# Minibinder variants against ribonuclease VapC

Target, ribonuclease VapC from Cyanobacteriota: MLDTNAMSALLKCRSPRLDAWVRDQRCCLSAIVVAEIRYGLEKLPAATRLQELAEATLETLEILPWSEACARIYGRLRADLERHGKPLAAMDLLIASHALSEGCALVTADQAFANVDELTLEAW

Starting binder: REDEVLRLADSPGISDEPRELARRAIRQIREDPGDTRALKLFRWETARQFVIEGDNPDIDGLLQALKAVISSYLQ

Predicted structure:
């Protein structure tokens, strides 16, 4: 599962490793990350090549809905991290709970996700 | 038809990545013509090359040849 920064790097063609994972059909997206990407595209309406690449990418990757199962994990994760003095930003909590709910590794360079002991992390 | 796709994929204007994805698309069409995942990957690669290098008529021609093969299997 790609975080927002990994998805941005993929769209900017900055990572051969991310490209290889897309070609191997091993990537998925949370609808939360897709929302952030859609917002970024709305700020760049003249970037026609980027818009076309983003649409092709969103058609290629599996987009997973953020469900009630994610919400149960979010509640437990947030409470547990607060008890241990290791809070995450709200957006990161949504993404981390989704990766846990799906049993996916999270593709990220953000070290804050290391606070989630149950979560498998992949660097890009 | 499939031979035409393979010949176009070997064109000097086609780099290794779109060539491999076109070959994968042909294999997937033969095994399951209703599965569009390999075509979507090829479209993604085409859009990526467009961002990096701009228009490539050889890649566009290969895409059209792939679409023709898919159409023939869905008949």

All structures and binding effects described here were predicted computationally, not measured.

## 1. F50Y

The binder mutation F50Y performed about the same in silico as the starting design, which remained the reference. In helix 3, F50 had rested against target R49 and formed a backbone hydrogen bond to it. Tyrosine kept the hydrogen bond but lost the packing, while binder D55 gained a salt bridge to the same arginine. These changes may have offset each other.

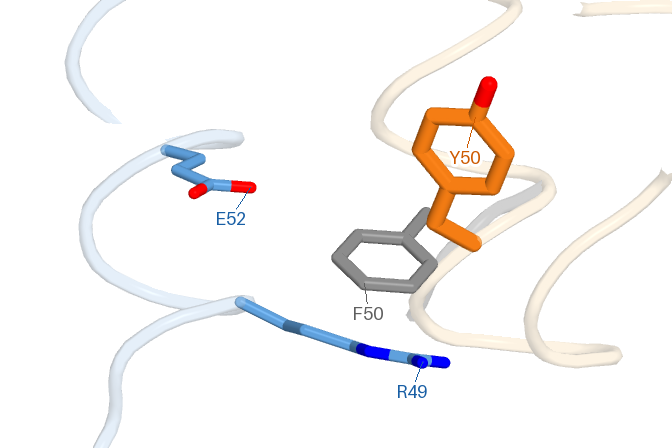
F50Y beside target R49 and E52, with the old side chain in gray, the new one in orange and target residues in blue. These views use one predicted model apiece and draw its polar contacts as dashes; only those that persist from model to model count as bonds in the text.

## 2. W44H+F50I

With W44H+F50I, both in helix 3, the modelled interface deteriorated. W44 had spanned target D19, V22, R23, A56 and T57, whereas the smaller histidine reached only V22 and T57, preserving the hydrogen bond to T57. I50 still touched target R49, without the backbone hydrogen bond.

Elsewhere, the binder gained contacts with target Q25, R49 and E52, but helix 2 let go of target R23. Reduced coverage at position 44 is a plausible cause, although this pair alone could not separate the mutations.

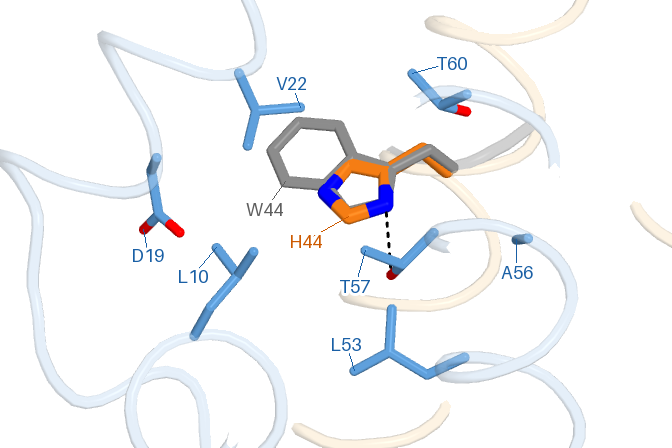
W44H among target residues including D19, V22, A56 and T57.

## 3. L21E+I52T

L21E+I52T outperformed the reference in silico and replaced it. Position 21, in helix 2, had no stable target contact as either leucine or glutamate. In helix 3, T52 lay against target C13, as isoleucine had.

The differences appeared elsewhere: binder L63 packed against target E52, and binder K67 formed a salt bridge with it. Meanwhile, binder E17 and R24 lost target R23, and binder L41 lost target V22. The mutated residues' own contacts did not explain the gain.

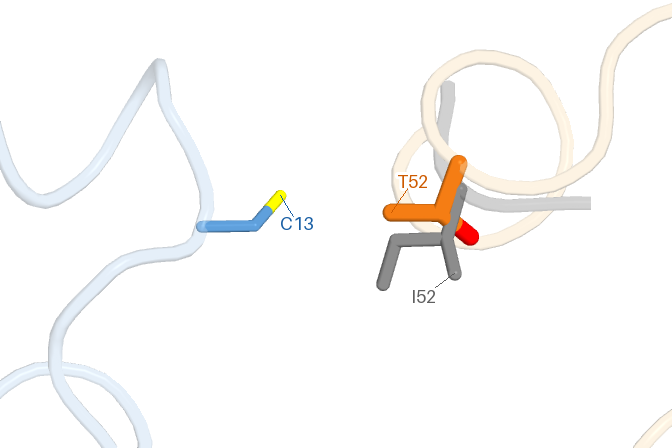
I52T next to target C13.

## 4. V51P

V51P was expected to reduce affinity sharply. The helix 3 valine had contacted target R49 and L53, and proline retained only L53. Its neighbours also suffered, with binder F50 losing its backbone hydrogen bond to target R49 and binder T52 leaving target C13. Proline lacks an amide hydrogen and restricts the backbone, so it probably distorted this part of the helix, outweighing new packing by binder L41 and R48.

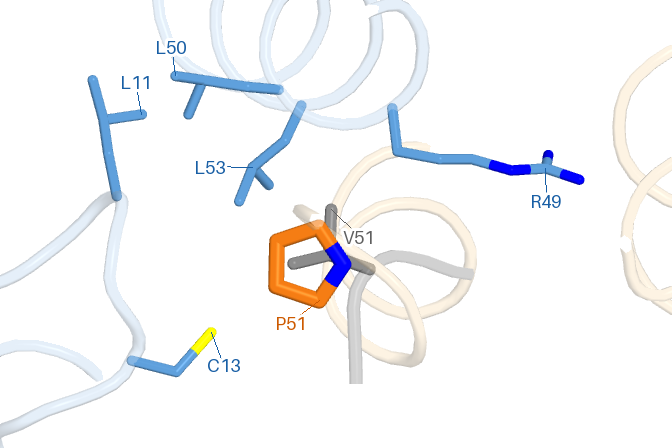
V51P with nearby target residues, including C13, R49 and L53.

## 5. W44S

The W44S variant underperformed by a wide margin in silico. In the reference, the tryptophan covered target D19, V22, R23 and T57 and hydrogen-bonded to T57. The serine variant could not be placed reliably on the target, so its contacts are unknown. Serine offers little of an indole's broad surface, and together with the histidine-containing variant, this suggested that the site needs a large side chain.

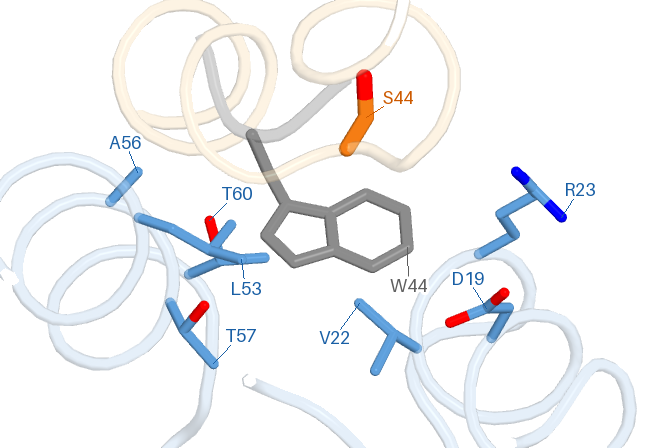
W44S, with the variant superimposed on the reference pose, near target D19, V22, R23 and T57.

## 6. E45D+F50Y

Combining E45D+F50Y in helix 3 made the modelled interface worse. Aspartate preserved the salt bridge from position 45 to target R23. Y50 kept the packing against target R49 and E52 but lost the backbone hydrogen bond to R49.

F50Y alone had been neutral in the starting design, which cast suspicion on E45D, whose shorter side chain may pair less comfortably with the arginine. The background had changed, however, so that reading is tentative.

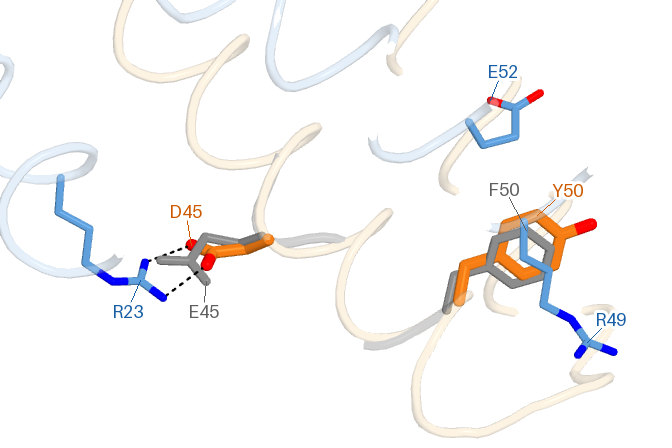
E45D+F50Y with target R23, R49 and E52.

## 7. V51W

Predicted affinity fell steeply with V51W. Tryptophan retained valine's contacts with target R49 and L53 and also reached target L50, while binder F50 lost its backbone hydrogen bond to R49. Touching more of the target did not amount to a better fit. The bulky ring probably crowded a spot suited to a compact side chain.

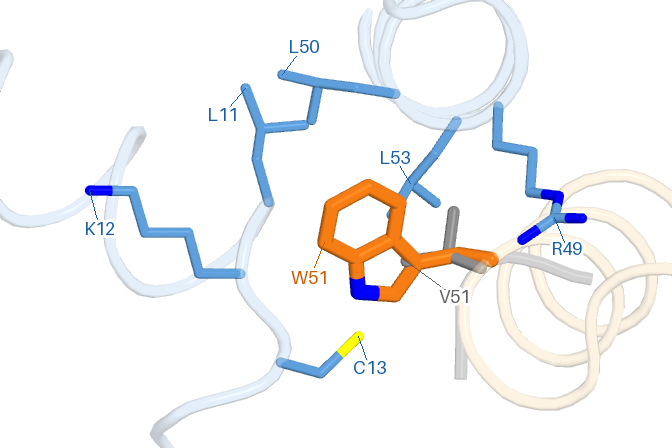
V51W among target residues including R49, L50 and L53.

## 8. R37M

R37M was expected to enhance affinity, and this variant became the reference. In helix 3, arginine had only grazed target Q25, whereas methionine settled against it. Nearby, binder L41 exchanged target R23 for V22 and T60. Farther along, binder R48 gained target L53, while binder F50 and L63 lost target E52.

A flexible, uncharged side chain may pack more readily at this edge, and removing a positive charge could also help in the vicinity of target R23.

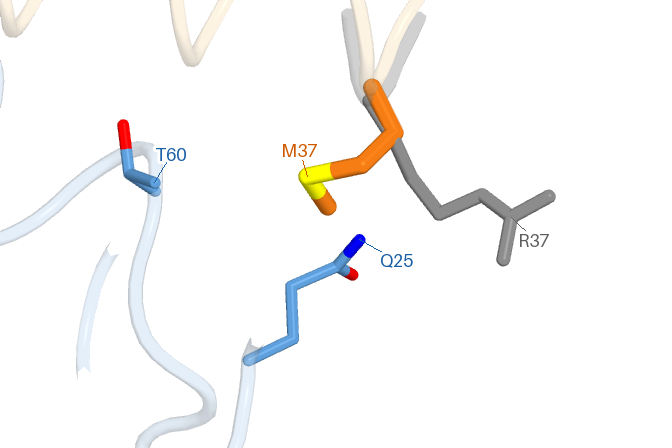
R37M beside target Q25 and T60.

## 9. E45R

The charge reversal E45R underperformed in silico. Glutamate had formed a salt bridge with target R23, and arginine instead placed a positive charge close to it. Binder W44 also lost contact with target A56. Trading attraction for repulsion is the simplest explanation, even though binder R48 no longer sat close to the like charge of target R23.

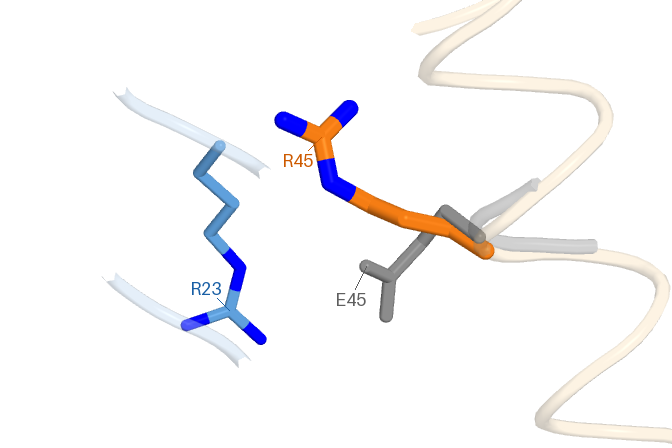
E45R next to target R23.

## 10. T52I

Restoring isoleucine through T52I left predicted affinity essentially unchanged, so the reference kept threonine. Both side chains touched target C13, and no other contacts shifted. Both are beta-branched, and the site seemed indifferent to their difference in polarity. This hinted that L21E mattered more in variant 3, although it was never tested alone.

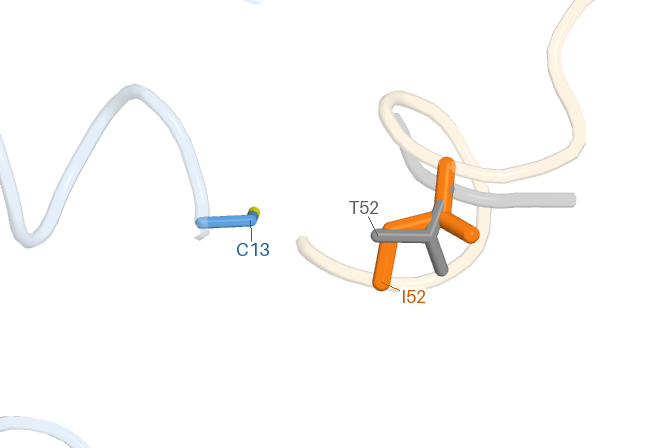
T52I beside target C13.

## 11. E45H

The modelled interface deteriorated with E45H. Histidine made no lasting contact with the target, so the salt bridge to target R23 disappeared. Binder W44 also lost that arginine, and binder V51 lost target C13, though binder F50 regained target E52. Since histidine is mostly neutral, the result suggested that removing the negative charge is costly even without introducing repulsion.

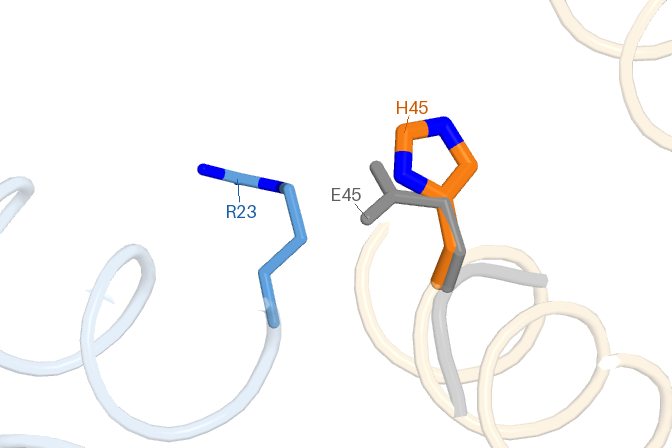
E45H alongside target R23.

## 12. F50I

On its own, F50I improved the modelled interface and was carried into the reference. Isoleucine still packed against target R49, but the backbone hydrogen bond was gone, as were the contacts of binder W44 with target A56 and binder R48 with target L53.

These losses offered no explanation for the gain, though they indicated that the hydrogen bond was dispensable. The result also made W44H the likely liability in variant 2, where it may have masked a useful mutation.

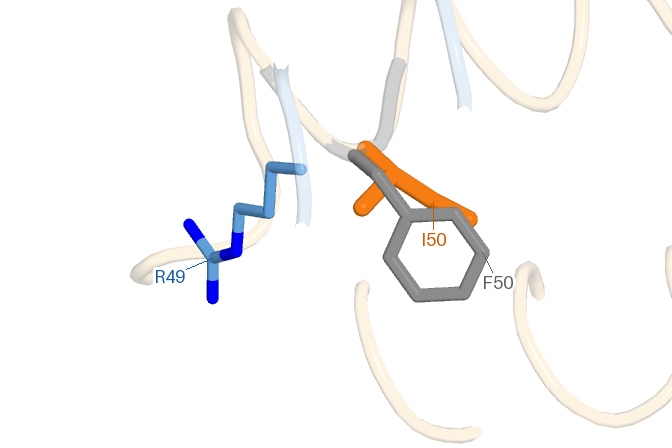
F50I next to target R49.

## 13. D55Q

D55Q, in the loop after helix 3, was expected to weaken binding greatly. Aspartate had formed a salt bridge with target R49, while neutral glutamine merely lay against it. Binder G54 lost its backbone hydrogen bond to that arginine, and binder V51 lost target C13. New contacts from binder R43 and W44 did not compensate. The negative charge probably helped to hold the whole loop against target R49.

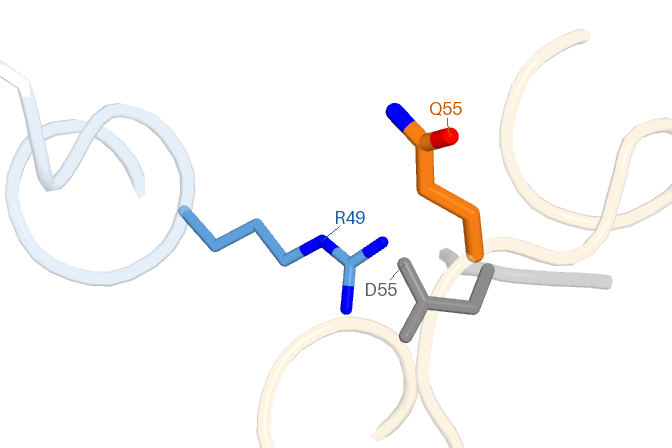
D55Q near target R49, with the reference binder superimposed on the variant's pose.

## 14. L41S

L41S fell far short of the reference in silico. The helix 3 leucine had packed against target V22, Q25 and T60, and serine maintained none of those contacts. Binder M37 also came away from target Q25, and binder G54 lost its hydrogen bond to target R49. Leucine's nonpolar bulk appeared both to fill this patch and to support the methionine one turn away.

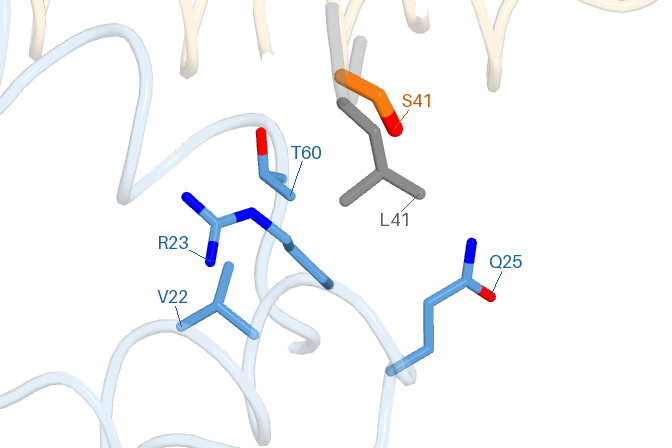
L41S with target V22, R23, Q25 and T60.

## 15. K67E

With K67E in helix 4, the modelled interface deteriorated severely. Lysine had formed a salt bridge with target E52, whereas glutamate found no stable partner. Binder V51 lost target C13, and the hydrogen bond from binder G54 to target R49 also disappeared. The acidic target residue probably repelled the new glutamate, making this position important despite its location outside the main binding helix.

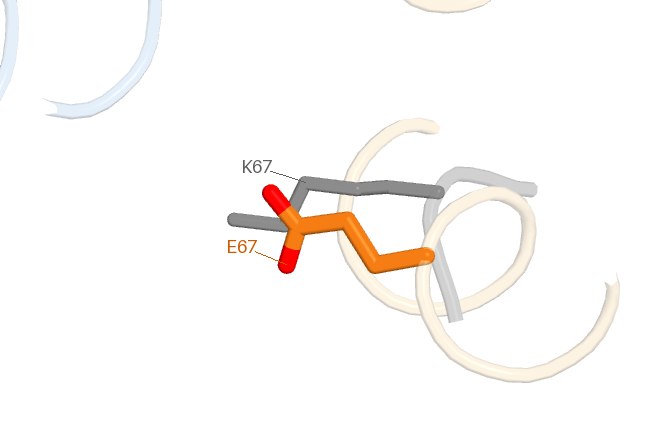
K67E, with the reference binder superimposed on the variant's pose and no target residue near enough to draw.

## 16. M37Y+R43L

The helix 3 pair M37Y+R43L underperformed heavily in silico. Tyrosine kept the contact with target Q25, reached target T60 and hydrogen-bonded to the backbone of target V22. At position 43, a salt bridge with target E59 gave way to a glancing contact with target A56.

Among other shifts, binder L41 exchanged target V22 and T60 for R23. The lost salt bridge, displacement of L41 by the tyrosine, or both could have been responsible.

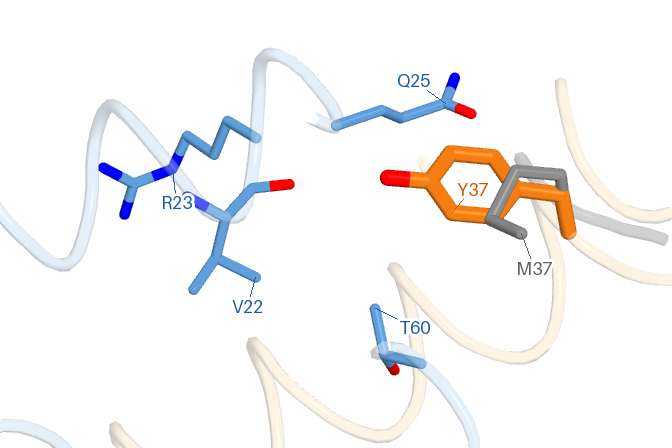
M37Y beside target V22, R23, Q25 and T60.

## The best design and what the target favors

Variant 12 was the best overall. It carried L21E+R37M+F50I+I52T, far outperformed the starting design in silico and had a confidently predicted interface.

Final sequence: REDEVLRLADSPGISDEPREEARRAIRQIREDPGDTMALKLFRWETARQIVTEGDNPDIDGLLQALKAVISSYLQ

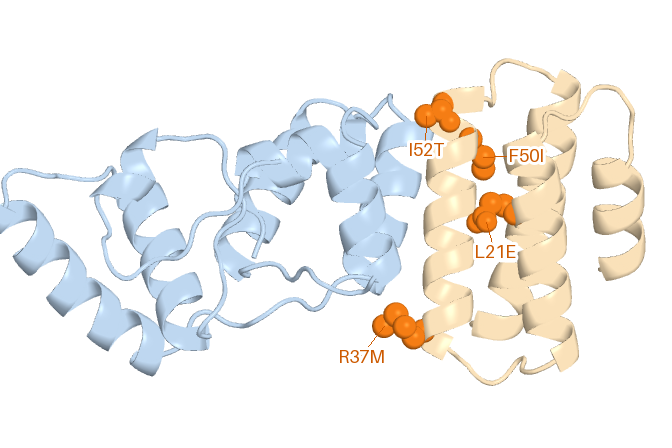
The whole final complex, with the target in pale blue, the binder in pale orange and side chains that differ from the start as orange spheres.

The predictions favor a binder whose helix 3 presents nonpolar side chains of well-matched size. On the binder, that means a broad tryptophan at 44 across target D19, V22, R23 and T57, leucine at 41 against target V22, Q25 and T60, and compact valine at 51 against target C13, R49 and L53. Methionine is preferred to arginine at binder position 37, and isoleucine to phenylalanine at 50, while 52 accepts either threonine or isoleucine.

Around that core, the predictions favor complementary charges: binder E45 with target R23, binder D55 with target R49, and binder K67 with target E52. Binder R43 opposite target E59 also looks worth keeping, though it was only changed as part of a pair. The changes to avoid in the binder are shrinking 41 or 44 to a small polar residue, putting proline or a bulky ring at 51, and neutralizing or reversing the charges that form these salt bridges.